User: The target is protein DDI1 homolog 2.

Target sequence: MGHHHHHHHHHHSSGHIEGRHMLLTVYCVRRDLSEVTFSLQVDADFELHNFRALCELESGIPAAESQIVYAERPLTDNHRSLASYGLKDGDVVILRQ

Starting binder: SINEKKLRVAQAGYRELERRAERVERRMTPGDFPLQEEHRSVLAQMGNFAFYMAKYRALIAAE

Predicted structure:
């Protein structure tokens, strides 16, 4: 539950993710046109290929078969960070199979 | 279990970034700010995989 907060508590826990967190909503459309929505807490510096891997873990859609769409455009460069594409906390992406 | 498979995938992502961090560390010098930023970014991404590793470990323990 720390995605909206880059706040430091007085107790610094080693178990928490450090850095710039984003909570992204993933609107997932499967090959059979069924729809599911889930959330991922990610660092802004996360690279697209690593994001595809997390999407696969949560959706079951193989990373190699997934298309990620943001602002009506497919994201295609696996080595760019999510922030470099302009993703921000609270944004929605579409995950298509 | 499916959570064990998820854990192994998250661990693989973490380890690949760990190797990248080691390569960056061997090149780091004072004043090389782009390289210091790459190091910070790699460590942040490792933290992201570590978060999901902890999640999947907890789910496995609850099985």
């Amino acid at each position: 539950m720390g995605h909206h907060h880059h706040h430091h508590h007085h107790h610094h826990s080693s178990g928490h993710i450090e850095g710039r967190h984003m909570l992204l909503t993933v609107y997932c459309v499967r090959r059979d046109l069924s729809e599911v929505t889930f959330s991922l807490q990610v660092d802004a510096d996360f690279e697209l290929h690593n994001f595809r891997a997390l999407c696969e873990l949560e959706s079951g859609i193989p990373a190699a078969e997934s298309q990620i769409v943001y602002a009506e455009r497919p994201l295609t460069d696996n080595h760019r960070s999510l922030a470099s594409y302009g993703l921000k906390d609270g944004d929605v992406v579409i995950l298509r199979q | 279990s499916i959570n064990e498979k998820k854990l192994r995938v998250a661990q693989a992502g973490y380890r690949e970034l760990e190797r990248r961090a080691e390569r960056v560390e061997r090149r780091m010098t004072p004043g090389d700010f782009p390289l210091q930023e790459e190091h910070r970014s790699v460590l942040a991404q490792m933290g992201n995989f570590a978060f999901y590793m902890a999640k999947y470990r907890a789910l496995i323990a609850a099985e």

All structures and binding effects here are computed, not measured.

Up, down or flat: how does Asn48→Thr in the binder affect predicted binding?

Reply: Up, by a large margin. On the binder's second helix, Asn48 hydrogen-bonds to the backbone of target Gln41 and Asp43 and packs against Val42 and Phe46. Threonine gives up those bonds and, as the binder shifts, rests against target Phe46 and Leu54. Its methyl group may suit this hydrophobic patch better than an amide does. This candidate becomes the current lead.

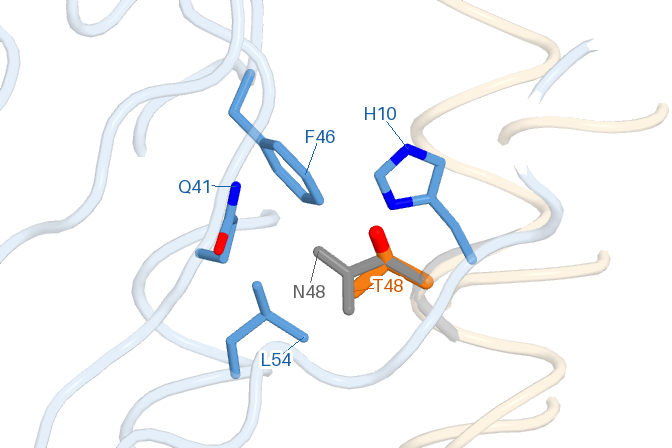
Asn48→Thr near target Gln41, Phe46 and Leu54, with the old binder laid onto the new pose, the old side chain gray, the new one orange and target residues blue. Throughout, dashed lines are the polar contacts of just the one model drawn; only those that persist from model to model count as bonds in the text.

User: True or false: Gln45→His and the current lead are predicted to bind about equally.

Reply: False; the candidate is predicted to bind far worse. Gln45, on the second helix, lies against target Phe46. With histidine there is no reliable placement of the binder, so its contacts cannot be read. Glutamine stays.

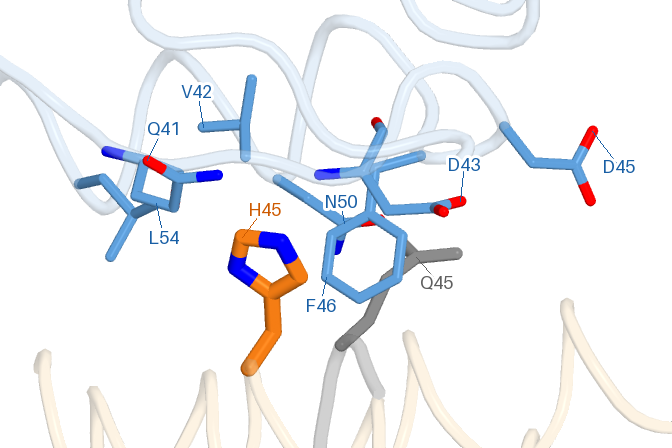
Gln45→His with target Asp43, Asp45, Phe46 and Asn50.

User: What is the expected outcome of Glu16→Pro?

Reply: Likely comparable to the current lead. Glu16, on the first helix, only grazes target His49 and Asn50, and proline makes no lasting contact. Proline often strains a helix, and the binder does shift, but contacts gained around target Asp43 and Asp45 may offset losses elsewhere. The replacement is not kept.

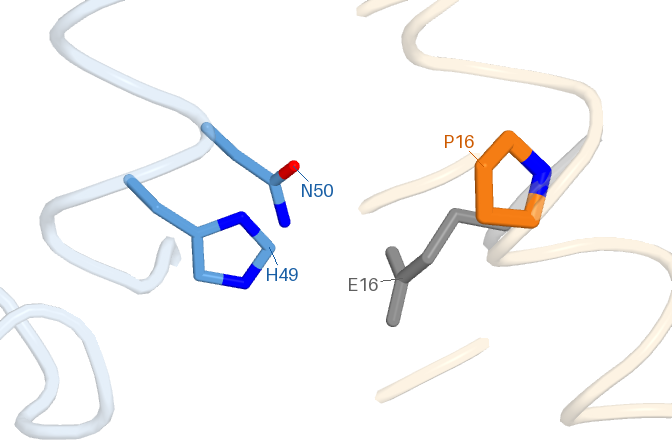
Glu16→Pro with target His49 and Asn50.

User: In which direction does Gln45→Lys shift predicted affinity?

Reply: Sharply downward. Lysine keeps glutamine's contact with target Phe46, and also packs against target Asp45 and bonds to its backbone. Elsewhere, binder Val9 leaves target Ala53, and binder Glu37 loses its salt bridge to target Arg20. A positive charge looks attractive beside an aspartate, but the local gains may come at the expense of the wider fit. The current lead stands.

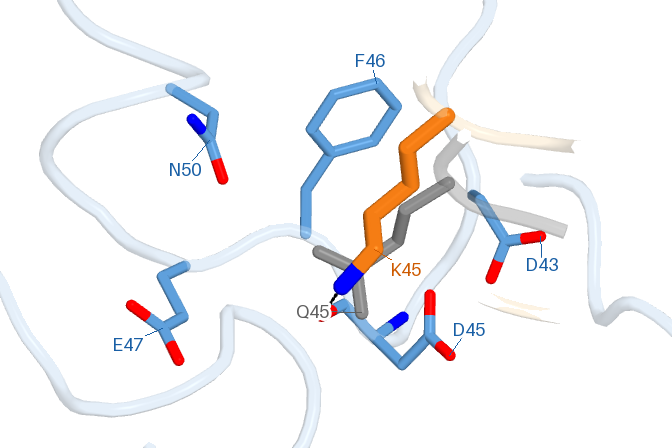
Gln45→Lys with target Asp45, Phe46 and Glu47.

User: How would Ile2→Glu change the interaction?

Reply: It is predicted to strengthen it. Ile2, at the start of the first helix, has no persistent target contact, and glutamate only brushes target Gly60, so contacts do not explain the gain. A negative charge often stabilizes the beginning of a helix, which may help here. Glu2 joins Thr48 in the current lead.

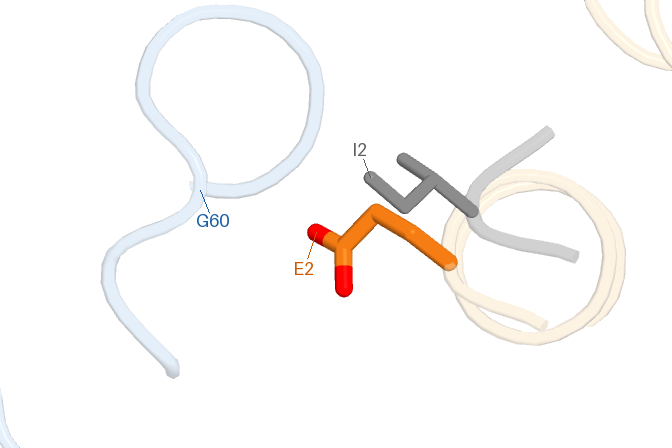
Ile2→Glu with target Gly60.

User: How does Gln45→Tyr change affinity?

Reply: The prediction is a steep drop. With tyrosine replacing the glutamine against target Phe46, the binder finds no dependable pose. Two rings and a positive side chain have all fared badly here, suggesting that the site prefers something slim and neutral. Gln45 remains.

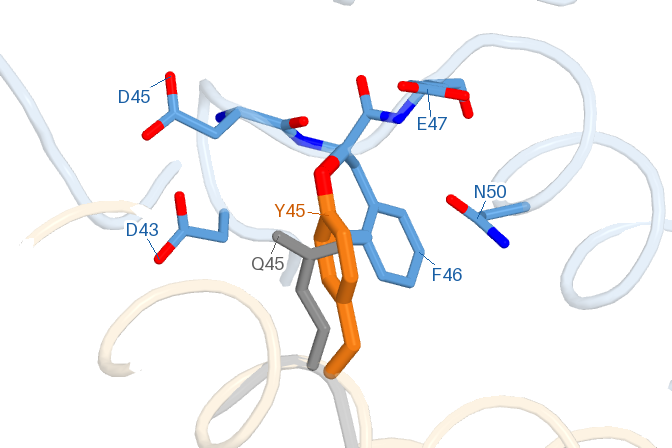
Gln45→Tyr with target Asp45, Phe46, Glu47 and Asn50.

User: Is predicted binding up, down or flat with Leu17→Gln?

Reply: Down. Either side chain at this first-helix position only skims target Asn50. The binder moves, however, gaining contacts near target Asp43 and Asp45 while its Val9 and Ala10 leave target Ala53 and Leu57. Leucine may help hold the first helix in place, and it is retained.

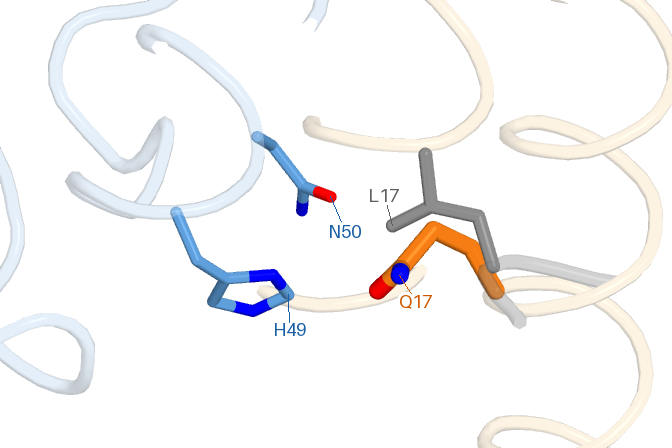
Leu17→Gln with target His49 and Asn50.

User: Lys6→Ile should bind about as well as the current lead. True or false?

Reply: False; it is predicted to bind much worse. Lys6, on the first helix, lies along target Leu57 and hydrogen-bonds to its backbone. Isoleucine is hydrophobic, but its shorter, branched side chain cannot donate that bond, which may be why no trustworthy pose emerges. Lysine stays.

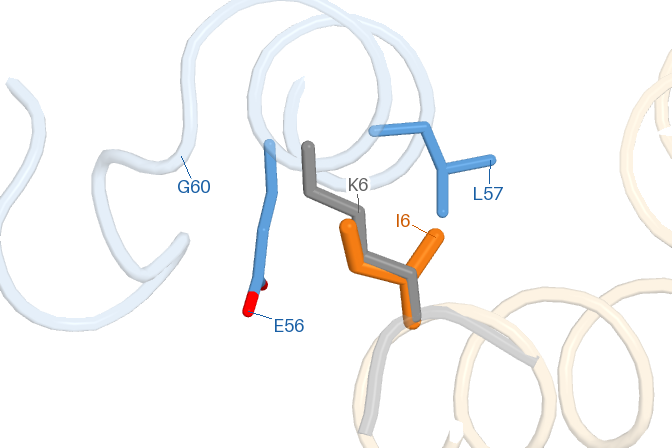
Lys6→Ile near target Glu56, Leu57 and Gly60, with the candidate laid onto the earlier design's pose.

User: What outcome is expected for Leu17→Asn?

Reply: Binding is likely to be severely impaired. Asparagine turns leucine's faint contact with target Asn50 into a hydrogen bond. But the binder shifts, losing the bond from its Lys6 to target Leu57 and the packing of its Val9 and Ala10. As with glutamine, a polar residue here seems to unseat the first helix. The candidate is dropped.

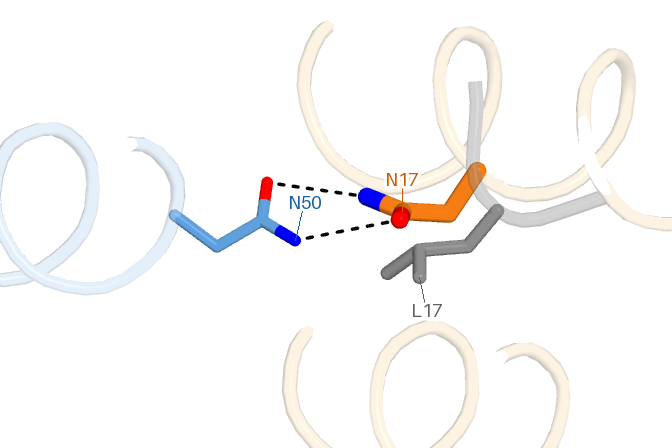
Leu17→Asn with target Asn50.

User: Which way does Tyr52→His move affinity?

Reply: Far downward, in the prediction. Tyr52, on the second helix, packs against target Leu54, Leu57 and Glu58, and hydrogen-bonds to that glutamate. The histidine candidate has no convincing pose. A smaller, more polar ring probably cannot both cover the leucines and reach a bonding partner. Tyrosine is kept.

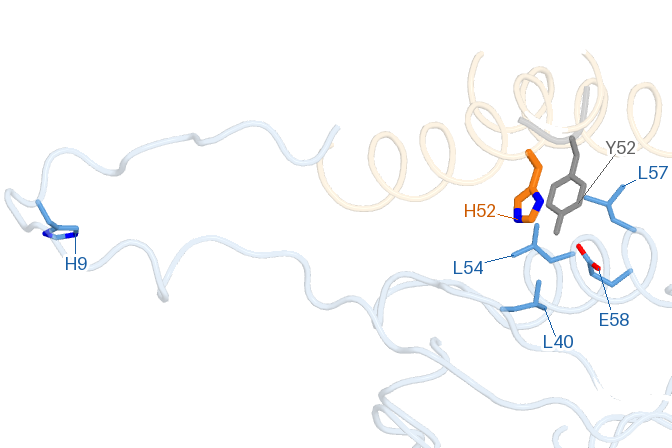
Tyr52→His with target Leu40, Leu54, Leu57 and Glu58.

User: What would Glu37→Lys do to the interaction?

Reply: It is expected to weaken it greatly. Glu37, on the second helix, forms a salt bridge with target Arg20, whereas lysine makes only glancing contact with target Asp45. Reversing the charge removes the bridge and may repel the arginine. The current lead is unchanged.

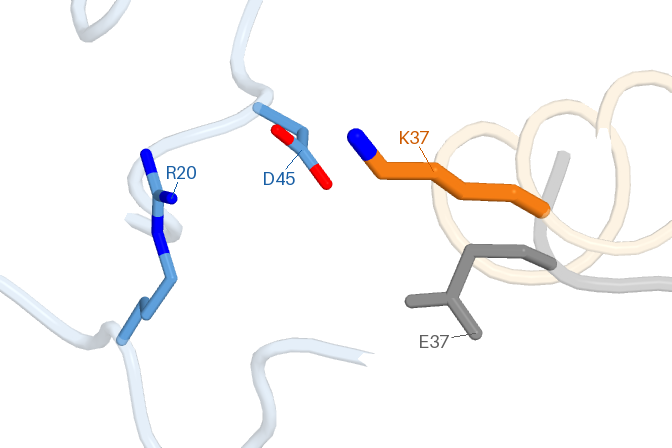
Glu37→Lys with target Arg20 and Asp45.

User: How does Ala10→Val affect affinity?

Reply: It probably raises it, going by the prediction. Ala10, on the first helix, packs against target Leu57, while valine only lightly touches target Leu54 and Leu57. The gain may instead come from the shifted pose, in which binder Arg40, Ser41 and Gln45 all engage target Asp45. Binder Glu37 loses its bridge to target Arg20, so that bridge appears dispensable. Val10 joins Glu2 and Thr48 in the current lead.

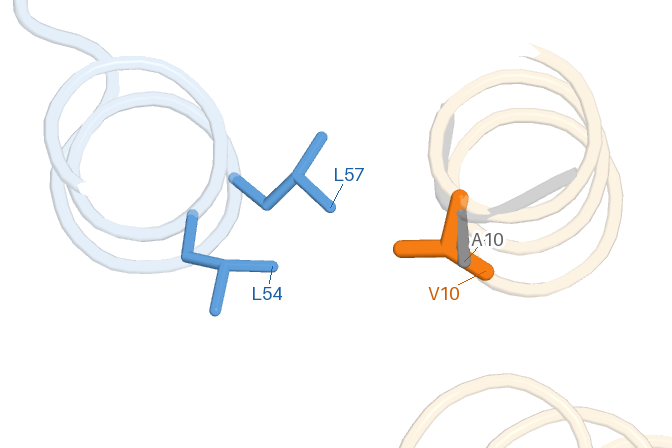
Ala10→Val near target Leu54 and Leu57, with the old binder laid onto the new pose.

User: Up, down or flat for predicted binding with Leu17→Arg?

Reply: Down. Where leucine grazes target Asn50, arginine forms a salt bridge with target Glu47. The pose shifts, and the binder's own Arg20 and Gln45 lose their contacts with that glutamate, so one partner merely displaces others. All three polar replacements fare worse, suggesting that leucine's hydrophobic bulk supports the binder's shape. It stays.

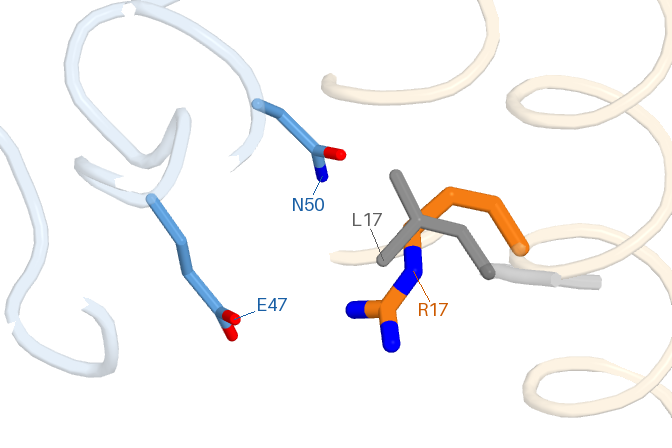
Leu17→Arg with target Glu47 and Asn50.

User: True or false: Met46→Tyr leaves predicted binding about the same.

Reply: False; predicted binding is far worse. Met46, on the second helix, rests on target Gly15, while tyrosine finds no stable contact. The binder shifts, its Phe49 leaves target Leu54, and its Ser41 and Gln45 lose contacts with target Asp45. A rigid ring may not fit where flexible methionine does. The replacement is set aside.

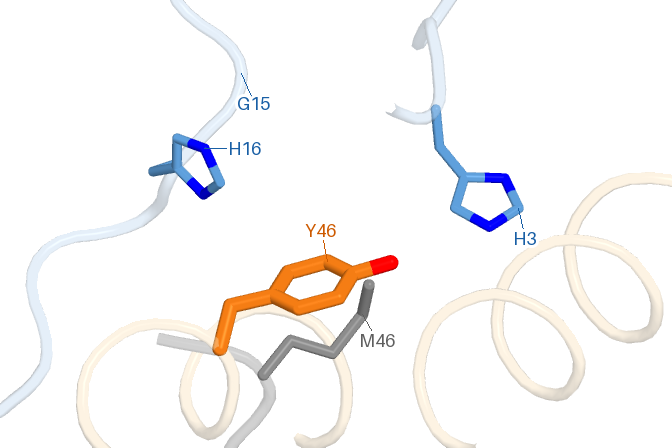
Met46→Tyr with target His3, Gly15 and His16.

User: How is Ala50→Met expected to compare with the current lead?

Reply: Likely about level. Ala50, on the second helix, makes no regular target contact, and methionine just reaches target Ser14 and Gly15. Binder Ser41 gains a hydrogen bond to target Asp45, while binder Phe49 slips off target Leu54 and binder Gln45 loses a backbone bond. The extra bulk seems tolerated without benefit, and alanine remains.

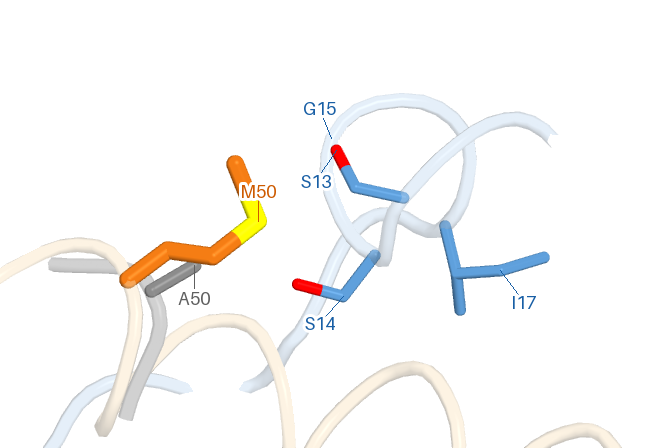
Ala50→Met with target Ser13, Ser14, Gly15 and Ile17.

User: In which direction does Arg40→Lys shift affinity?

Reply: Neither; predicted affinity is about unchanged. Arg40, on the second helix, forms a salt bridge with target Asp45, which lysine does not maintain. In the shifted pose, binder Gln45 bonds to target Asn50 and binder Glu37 moves away from the like charge of target Asp45, which may compensate. The current lead keeps arginine.

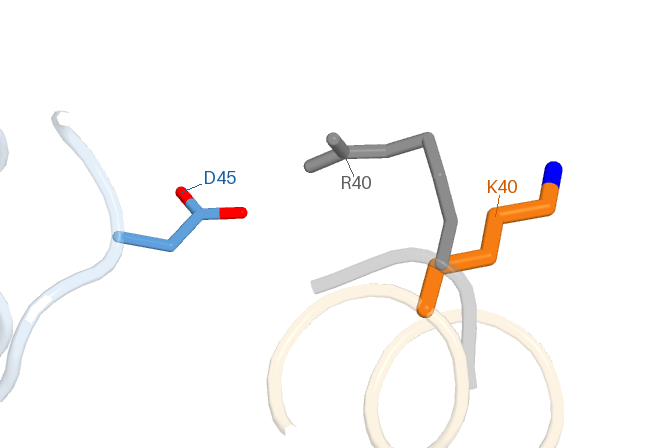
Arg40→Lys with target Asp45.

User: How would Ala44→Ile change the interaction?

Reply: It would weaken it substantially, by the prediction. Ala44, on the second helix, barely meets target Gly19 and Asp43. Isoleucine presses against both, along with target Ile17 and Asp45, and binder Thr48 loses its hydrogen bond to the backbone of target Asp43. Despite the added contact, a bulky hydrophobe probably crowds this acidic spot. Alanine stays.

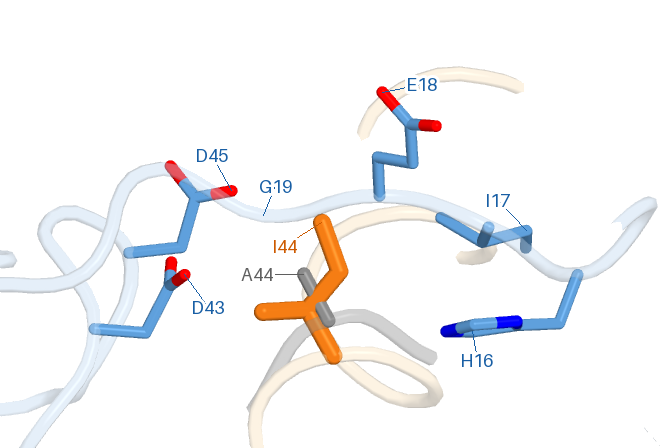
Ala44→Ile with target Ile17, Gly19, Asp43 and Asp45.

User: Which design is best overall?

Reply: The one carrying Ile2→Glu/Ala10→Val/Asn48→Thr. It is predicted to bind far better than the starting binder, with a confidently modelled interface.

Final sequence: SENEKKLRVVQAGYRELERRAERVERRMTPGDFPLQEEHRSVLAQMGTFAFYMAKYRALIAAE

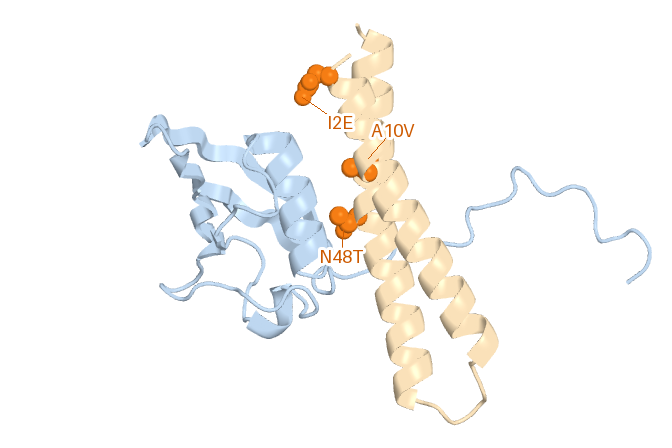
The final complex, with the target pale blue, the binder pale orange and side chains that differ from the start as orange spheres.

User: What does this target want from a binder?

Reply: The predictions favor a second helix that covers the target's hydrophobic patch and hydrogen-bonds along its edges. Binder Thr48 supplies a small, partly hydrophobic side chain against target Val42 and Phe46, and binder Phe49 covers target Phe46 and Leu54. Binder Tyr52 needs a large ring with a bonding group, which in the final pose spans target Leu40 and Leu54 and reaches the backbone of Gln41. Binder Tyr56 bonds to target Glu58. At binder position 45, neutral glutamine is preferred, bonding to the backbone of target Asp45 and Glu47.

On the first helix, the predictions favor Lys6 and Val9 against target Leu57, valine at 10, leucine at 17 and glutamate at 2, with binder Arg20 pairing with target Glu47. Binder Met46 is preferred over tyrosine, though its partner, target Gly15, lies in what looks like a purification tag and may be absent from the natural protein.

Binder positions 16, 40 and 50 tolerate the replacements tried. The predictions argue against rings or lysine at 45, polar residues at 17, isoleucine at 6 or 44, histidine at 52 and lysine at 37. A new hydrogen bond or salt bridge is not favored when it disturbs the fit of the rest of the binder.